# Substitutions in a Minibinder Against a Bradyrhizobium Metalloprotease

The starting design is an 86-residue minibinder with no reliably predicted position on its target, a metalloprotease from Bradyrhizobium. Nothing here is measured: every structure and outcome is a computed prediction.

Target sequence: MQMLTRRCCIAGCGLLLFGGIGARAADARHNPSYGCSLTASEASNILGDKQDGGNVREMPSIPKSGDKDFDRALAETLVRISDCLNVTPSFAYFDDHDSPNAFALREKRVAGTDGTVLFGQRLLKQLMADPEAGDAAVAGICAHEFGHVLQWKVGVDEILLDGQPTVKRVELHADFLAGYFAGVRKLQQSSFNAAVIALTQFNAGDNMLKHPKHHGTPKERGDAIVKGYQTGHDDRKSLLDALNIGEKYVKANF

Starting binder sequence: MSYNFFEMSKEQLQRYLARELLISSESEREVILVILPLFDINLDDFEKTLDEVAASSGSSSSSSFIDFLRLNSDDDDDSSSSAKRF

Co-folded model of the target and the binder:
């Protein structure tokens, strides 16, 4: 009998349900499944340099945003991304100090998950300063990071990196997967507004734009998101087919 | 406080994209051009919305963008320099 569902892992990110909790859920635990560390290679993709010894930033998991209603709504959205992309990473916040960012980590901080997604507290604050689209921007970045978890789960990242001087194909493929999620979601809910996901990858708080040869230009990222959207919405492709279509797309164009 | 997570009416979306357009770089405007037809946004309706948003913000750039939209919507095989595409 399968005991775990994707909702259990994501619900754990938005709600602290630990036995014997007599205190508030907010302080019941440092959840060790959300612990720290980014590998040196992952850090170098973001900082442009390798971290030596004491320079790897410790990134302890922070389970709550400080807004219970936001955390609940985000958890519901993360379940939908998880269902569409067939991955169940854990989710937590972290202190990103003066470098607003979000990361996917291969490390499984929560047992039984596919990896870890960390979302910077400063990045959250910057995006949520936009009252109309900030929450959608958060979700769009999460869809991109869940895309990386999927790439690792199926090994397509290794194919896309082969012979390449940068991670550009990998990042544009994650944009394609975020677009695919938006397309599938639009079929499920006609009021869903995928346009915000496309714009988020270009503008709202995405520090990856400072390294365009690593992540593509705004137009290249937008084109990837739109191709993914059309693959999910217009062409109604399965996830497996979409993975192959996205791989072919980025190989042919970048 | 409630969170809509992508649940905007078409009118809300048009106003949001118009505001973003007015502060966008030329490359970001190209992204907005890709987005408009994908989500069935009528160009005449968007143009009207853009004029309203530009008037309330004091911006004068909406008319030149309207011309750019029409050039790209009617005959979008123009690969001219960024100076001509803004």
């Amino acid at each position: 009998m399968q005991m775990l569902t994707r909702r259990c892992c994501i619900a754990g990110c938005g709600l602290l349900l630990f036995g014997g909790i007599g205190a508030r859920a907010a302080d019941a635990r440092h959840n060790p499944s959300y612990g720290c560390s980014l590998t040196a290679s992952e850090a170098s993709n973001i900082l442009g340099d390798k971290q030596d010894g004491g320079n790897v930033r410790e990134m302890p998991s922070i389970p709550k945003s400080g807004d219970k209603d936001f955390d609940r709504a985000l958890a519901e959205t993360l379940v939908r991304i998880s269902d569409c992309l067939n991955v169940t990473p854990s989710f937590a916040y972290f202190d990103d100090h003066d470098s607003p960012n979000a990361f996917a980590l291969r490390e499984k901080r929560v047992a039984g998950t596919d990896g870890t997604v960390l979302f910077g507290q400063r990045l959250l604050k910057q995006l949520m300063a936009d009252p109309e689209a900030g929450d959608a921007a958060v979700a769009g970045i999460c869809a991109h990071e869940f895309g990386h978890v999927l790439q690792w789960k199926v090994g397509v990242d290794e194919i896309l990196l082969d012979g390449q001087p940068t991670v550009k194909r990998v990042e544009l493929h994650a944009d394609f997967l975020a677009g695919y999620f938006a397309g599938v979601r639009k079929l499920q809910q006609s009021s869903f507004n995928a346009a915000v996901i496309a714009l988020t990858q270009f503008n709202a708080g995405d520090n990856m734009l400072k390294h365009p040869k690593h992540h593509g230009t705004p137009k290249e990222r937008g084109d990837a998101i739109v191709k993914g959207y059309q693959t999910g919405h217009d062409d109604r492709k399965s996830l497996l087919d979409a993975l192959n279509i996205g791989e072919k797309y980025v190989k042919a164009n970048f | 406080m409630s969170y809509n997570f992508f649940e905007m009416s078409k009118e809300q979306l048009q106003r949001y994209l118009a505001r973003e357009l007015l502060i966008s770089s030329e490359s970001e405007r190209e992204v907005i051009l890709v987005i408009l037809p994908l989500f069935d946004i009528n160009l005449d309706d968007f143009e009207k919305t853009l004029d309203e948003v530009a008037a309330s913000s004091g911006s004068s750039s909406s008319s030149s963008f309207i011309d750019f939209l029409r050039l790209n919507s009617d005959d979008d095989d123009d690969s001219s320099s960024s100076a001509k595409r803004f």

Each step changes the binder and is compared with the current lead, the best design so far, initially the starting design.

## Step 1: Tyr3Trp

Tyr3, in the binder's N-terminal loop, has no dependable target contacts. With tryptophan here, predicted affinity is essentially unchanged. The larger ring leaves the binder's placement uncertain and is not kept.

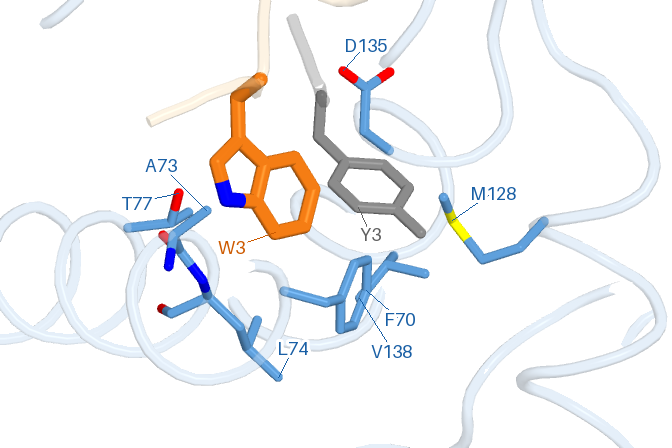
Tyr3Trp near target Phe70, Leu74 and Asp135, with the old side chain gray, the new one orange and target residues blue. Here and below, any dashes link polar atoms that lie close in one sampled model; the text goes by what most predictions agree on, which may be fewer bonds.

## Step 2: Phe6Asn + Glu28Leu + Ile35Leu

Phe6 lies in the same loop, and Glu28 and Ile35 in helix 2, all without established partners. The variant ranks lower and is dropped. No trustworthy interface appears, and the three effects cannot be separated.

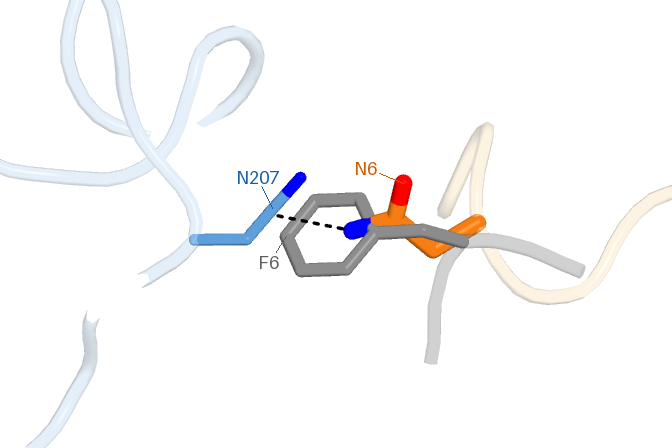
Phe6Asn near target Asn207, with the old binder superposed on the new pose.

## Step 3: Phe6Trp + Tyr16Asn + Ile32Val

This set enlarges a loop aromatic, removes a ring from helix 1 and shortens a helix 2 side chain, none with known contacts. Predicted affinity falls, so the lead stands. The binder remains unplaced, leaving the cause open.

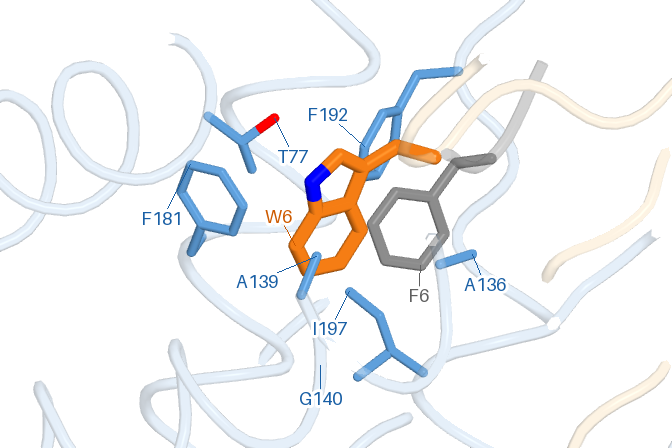
Phe6Trp near target Thr77, Ala139, Phe181 and Phe192.

## Step 4: Phe39Arg

Phe39, in helix 2, has no settled partner. Arginine here is expected to reduce affinity and is discarded. Trading a nonpolar ring for a charge may be costly, though no reliable contacts support that reading.

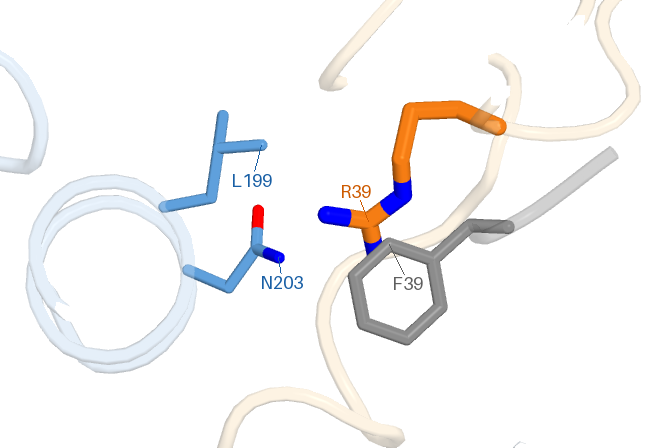
Phe39Arg near target Leu199 and Asn203, with the old binder overlaid on the new pose.

## Step 5: Glu7Asp + Glu30Arg

Two glutamates without defined contacts change: one shortens in the loop, and the other reverses charge in helix 2. The pair ranks lower and is set aside. There is still no dependable interface to explain why.

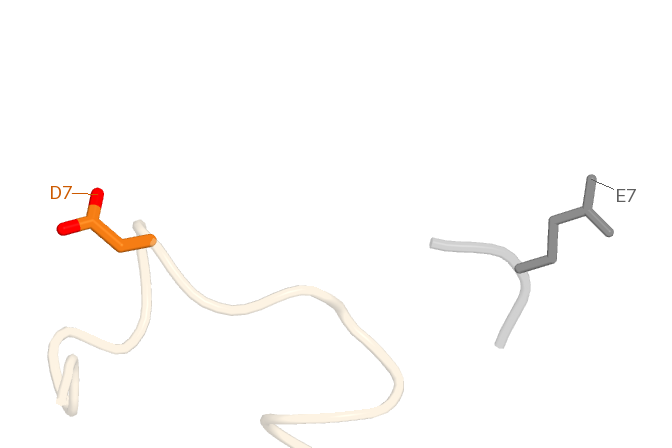
Glu7Asp, with the old binder overlaid on the new pose and no target residue close enough to draw.

## Step 6: Arg19Lys + Val31Ile

Arg19 in helix 1 and Val31 in helix 2 have no assigned partners. These conservative substitutions leave predicted affinity about level. Lys19 forms a salt bridge with target Glu132, and Ile31 rests against target Phe202 and Lys219. Contacts can thus appear without a gain in rank, and the lead stays.

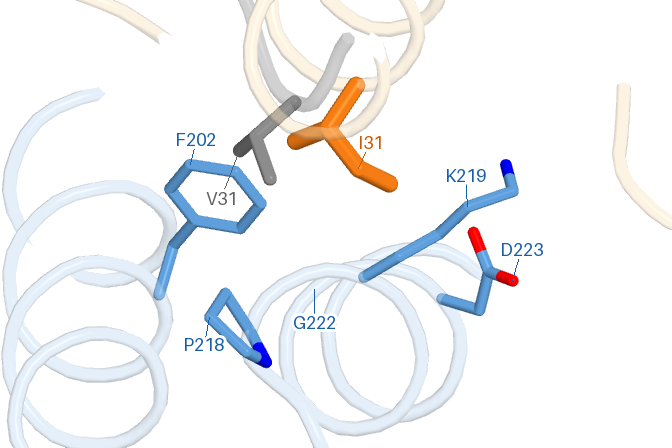
Val31Ile beside target Phe202, Pro218, Lys219 and Gly222.

## Step 7: Phe5Pro + Ser80Leu

Phe5 and Ser80 occupy loops near opposite ends of the binder, neither with known contacts. The combination is predicted to destabilize the complex and is dropped. Proline removes a ring's aromatic surface and restricts the backbone, but with placement unresolved, either substitution could be responsible.

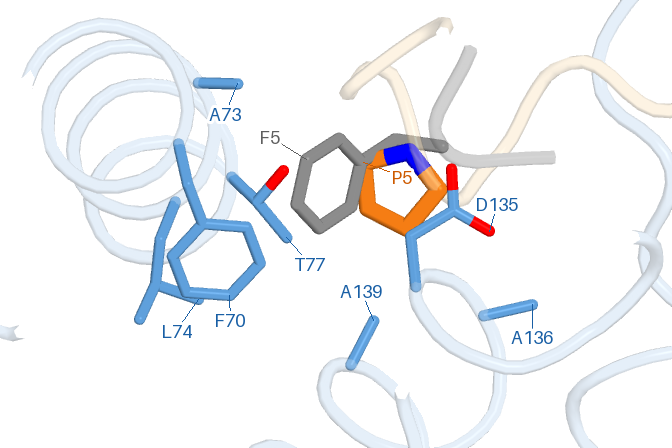
Phe5Pro near target Phe70, Ala73, Leu74 and Asp135.

## Step 8: Phe5Arg + Glu7Ala + Arg19His

Two loop residues and one in helix 1 change, all lacking established partners. Predicted affinity is lower, and the set is not kept. The binder again finds no definite site. Losing Phe5 is shared with step 7, which is suggestive but not decisive.

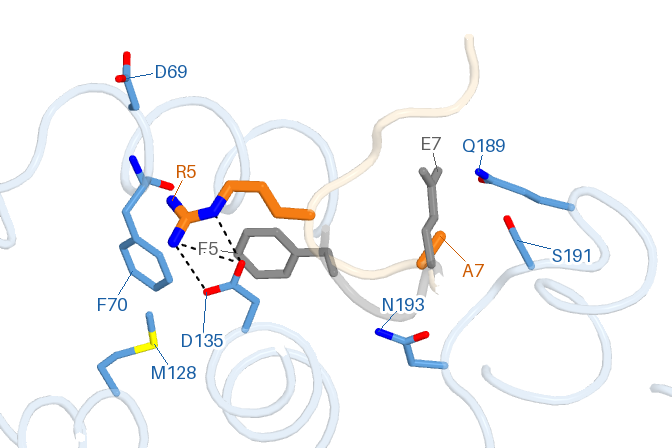
Phe5Arg and Glu7Ala near target Asp69, Phe70, Asp135 and Gln189.

## Step 9: Tyr3His + Phe6Arg

Two loop aromatics without defined contacts give way to more polar side chains. This design ranks lower, leaving the lead in place. Its position is uncertain too. Every variant lacking Phe6 has fared worse so far, though always alongside other substitutions.

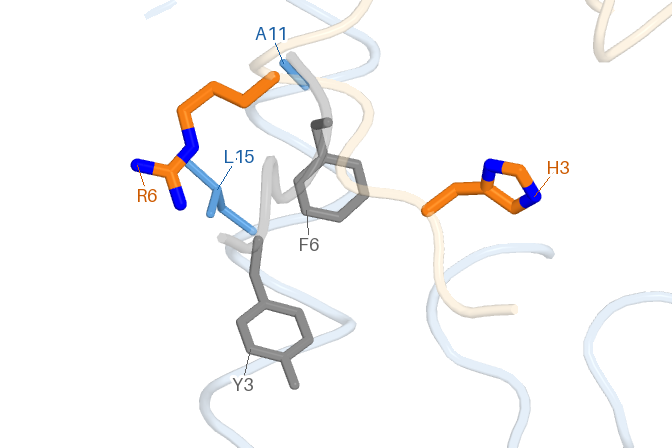
Phe6Arg and Tyr3His near target Ala11 and Leu15, with the old binder superposed on the new pose.

## Step 10: Leu38Met

Leu38, in helix 2, has no known partner. Methionine makes no appreciable difference to predicted affinity and is not adopted. It preserves nonpolar character and roughly the same size, and the binder's site stays undetermined.

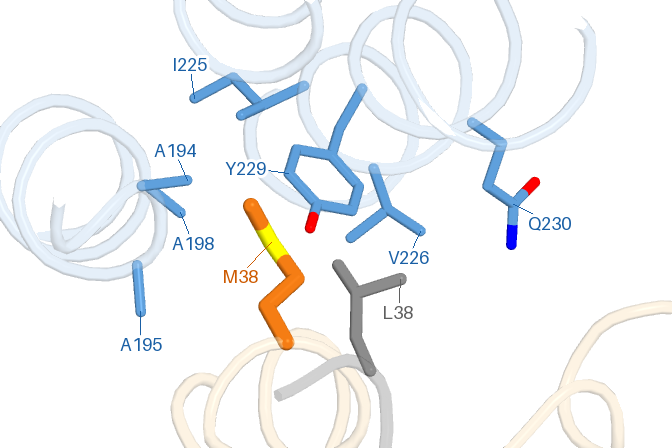
Leu38Met near target Ala195, Val226, Tyr229 and Gln230.

## Step 11: Glu30Arg

The helix 2 charge reversal from step 5 now comes alone, again at a residue without defined contacts. Predicted affinity falls, and Glu30 stays. This substitution could therefore account for the earlier loss, although no interface emerges to explain it.

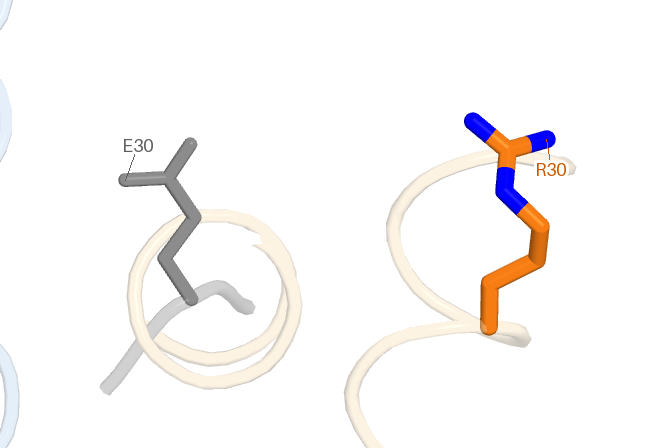
Glu30Arg, with the old binder overlaid on the new pose and no target residue near enough to show.

## Step 12: Tyr3Arg + Ile35Leu

Loop residue Tyr3 and helix 2 residue Ile35 have no dependable contacts beforehand. The variant ranks far higher and becomes the current lead.

The binder now has a defined position. Arg3 forms a salt bridge with target Asp135 and a hydrogen bond to the backbone of target Pro131, while Leu35 grazes target Ala195, Ala198, Leu199 and Val226. Arginine may anchor the loop by pairing with a carboxylate, which neither tryptophan nor a neutral histidine can do in the same way. Leucine also favors helices more than isoleucine does. Neither substitution is tested alone, so the credit belongs to the pair.

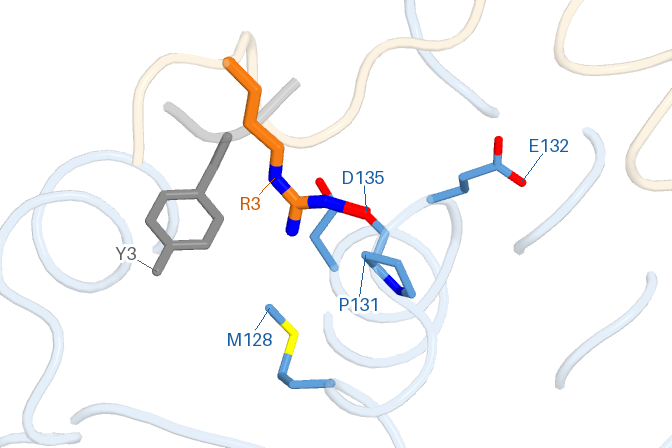
Tyr3Arg beside target Pro131, Glu132 and Asp135, with the old binder superposed on the new pose.

## Step 13: Leu38Gln

In the new lead, Leu38 of helix 2 nestles against target Val226, Tyr229 and Gln230. Glutamine is expected to reduce affinity sharply, and leucine is retained.

Gln38 only brushes target Tyr229 and Gln230, and binder Val34 also loses its contact with target Val226. A new contact between binder Glu7 and target Gln189 does not compensate. A polar amide probably suits this largely nonpolar patch poorly, consistent with methionine being tolerated in step 10, albeit in an unplaced design.

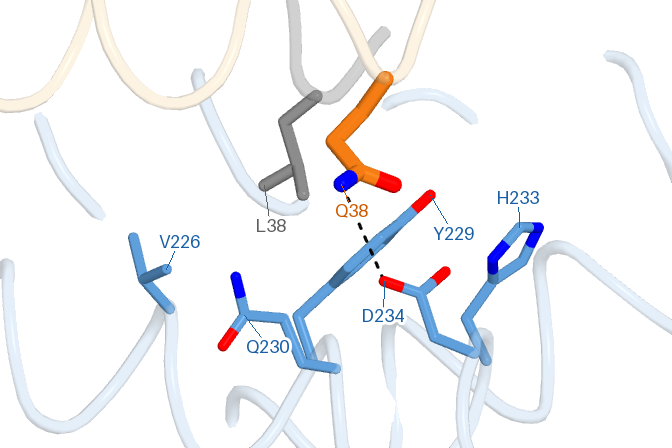
Leu38Gln beside target Val226, Tyr229 and Gln230.

## Step 14: Phe39Met

Phe39, at the next position in helix 2, lies against target Lys186, Ala194, Ala195 and Tyr229. With methionine, predicted affinity rises, and this design takes the lead.

Met39 keeps the contacts with both alanines and Tyr229. Binder Leu35 now sits firmly against target Ala198 and Leu199, and binder Glu7 reaches target Gln189, while binder Glu20 loses target Leu199. A slimmer, flexible side chain may let the helix settle closer. Arginine is flexible too but ranked lower in step 4, so remaining nonpolar probably matters.

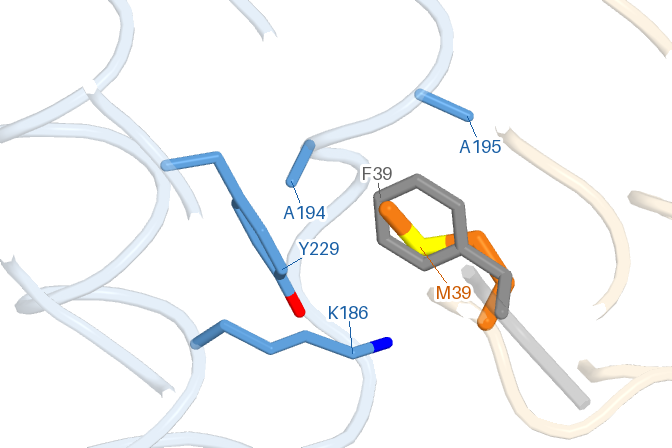
Phe39Met beside target Lys186, Ala194, Ala195 and Tyr229.

## Step 15: Ser27Glu + Val31Phe + Ala83Ile

In helix 2, Ser27 skims target Phe202 and Lys219, and Val31 leans on Phe202. Ala83, in the C-terminal loop, has no persistent contact. Together the substitutions are predicted to stabilize the complex, and all are carried forward.

Phe31 spans target Ala198, Leu199, Phe202, Gly222 and Val226. Glu27 lies against Phe202, and Ile83 makes no lasting contact. Binder Tyr16 gains a contact with target Glu132, while binder Glu7 loses a hydrogen bond to target Gln189 and binder Val34 loses target Val226.

The ring plausibly fills space beside the small alanine and glycine that valine, or isoleucine in step 6, cannot reach. Its contribution is not isolated, however.

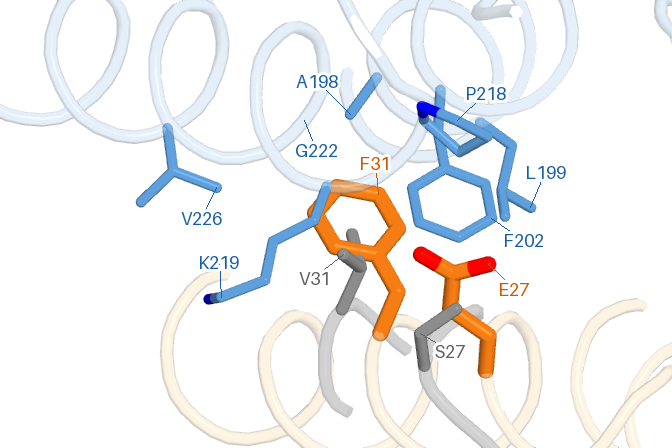
Val31Phe and Ser27Glu beside target Ala198, Leu199, Phe202, Gly222 and Val226.

## Step 16: Glu28Lys

Glu28, in helix 2, forms a salt bridge with target Arg7, touches target Leu199 and Phe202, and hydrogen-bonds to target Asn203. After charge reversal the design ranks about the same, so the lead is unchanged. Lys28 keeps only the Phe202 contact and the Asn203 hydrogen bond, suggesting that the salt bridge contributes little.

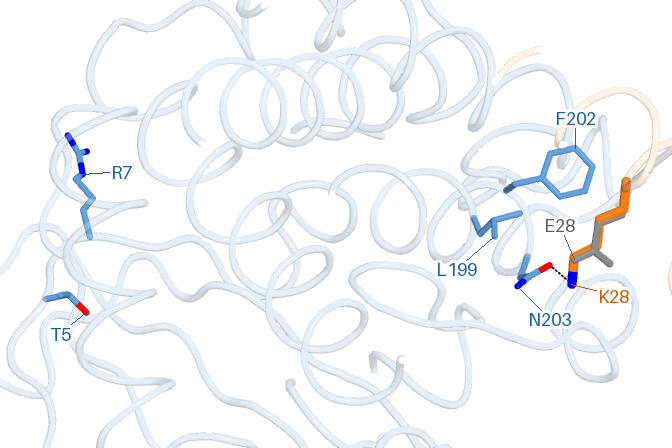
Glu28Lys near target Arg7, Leu199, Phe202 and Asn203.

## Step 17: Lys84Gln

Lys84, in the C-terminal loop, has no lasting contact with the target. Predicted affinity holds steady with glutamine, which is not adopted. The new side chain also stays clear of the interface, probably explaining the indifference.

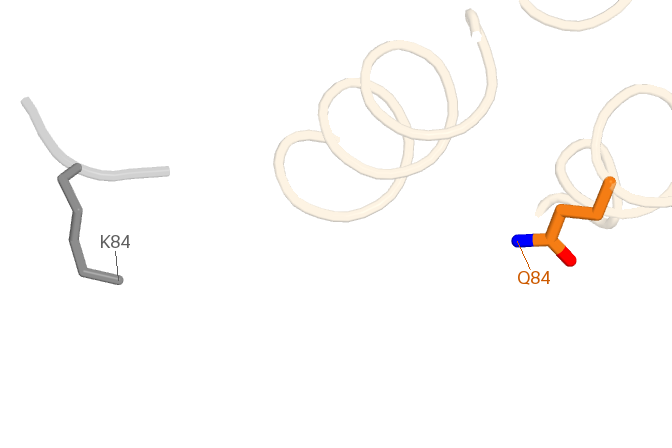
Lys84Gln, with the old binder overlaid on the new pose and no target residue within drawing range.

## The final design

The best design is the lead from step 15, carrying Tyr3Arg + Ser27Glu + Val31Phe + Ile35Leu + Phe39Met + Ala83Ile. It ranks far higher than the start, and its interface is predicted with confidence.

Final binder sequence: MSRNFFEMSKEQLQRYLARELLISSEEEREFILVLLPLMDINLDDFEKTLDEVAASSGSSSSSSFIDFLRLNSDDDDDSSSSIKRF

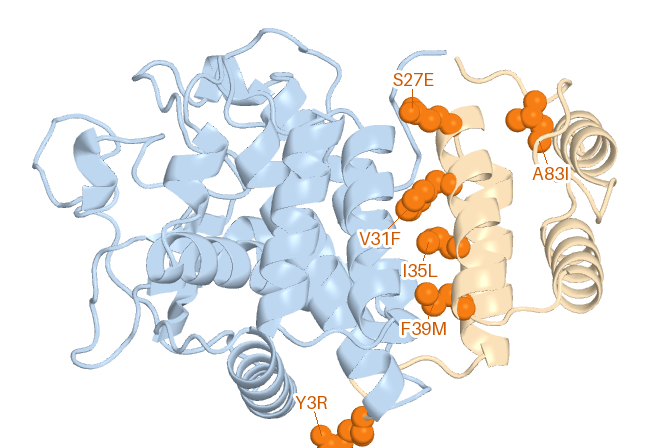
The final complex, with the target pale blue, the binder pale orange and side chains that differ from the start as orange spheres.

## What this target wants from a binder

The predictions favor a nonpolar face on helix 2, covering the target surface from Ala194 to Phe202 and from Gly222 to Gln230. That face has an aromatic ring at binder position 31, leucines at 35 and 38, and flexible methionine at 39.

They also favor an N-terminal loop combining charge with aromatics. In the final model, binder Arg3 pairs with target Asp69 rather than its earlier partner Asp135. Binder Phe5 and Phe6 cover target Phe70 and Ala73, with Phe6 extending to Leu74 and Phe192, while binder Phe6 and Met8 make backbone hydrogen bonds with target Asn193 and Ser191, respectively. From helix 1, Tyr16 hydrogen-bonds to target Asp130 and Arg19 pairs with target Glu132.

The predictions argue against glutamine at binder position 38, arginine at 30 or 39 and, less certainly, replacing Phe5 or Phe6. Positions 28 and 84 appear to tolerate a change of charge.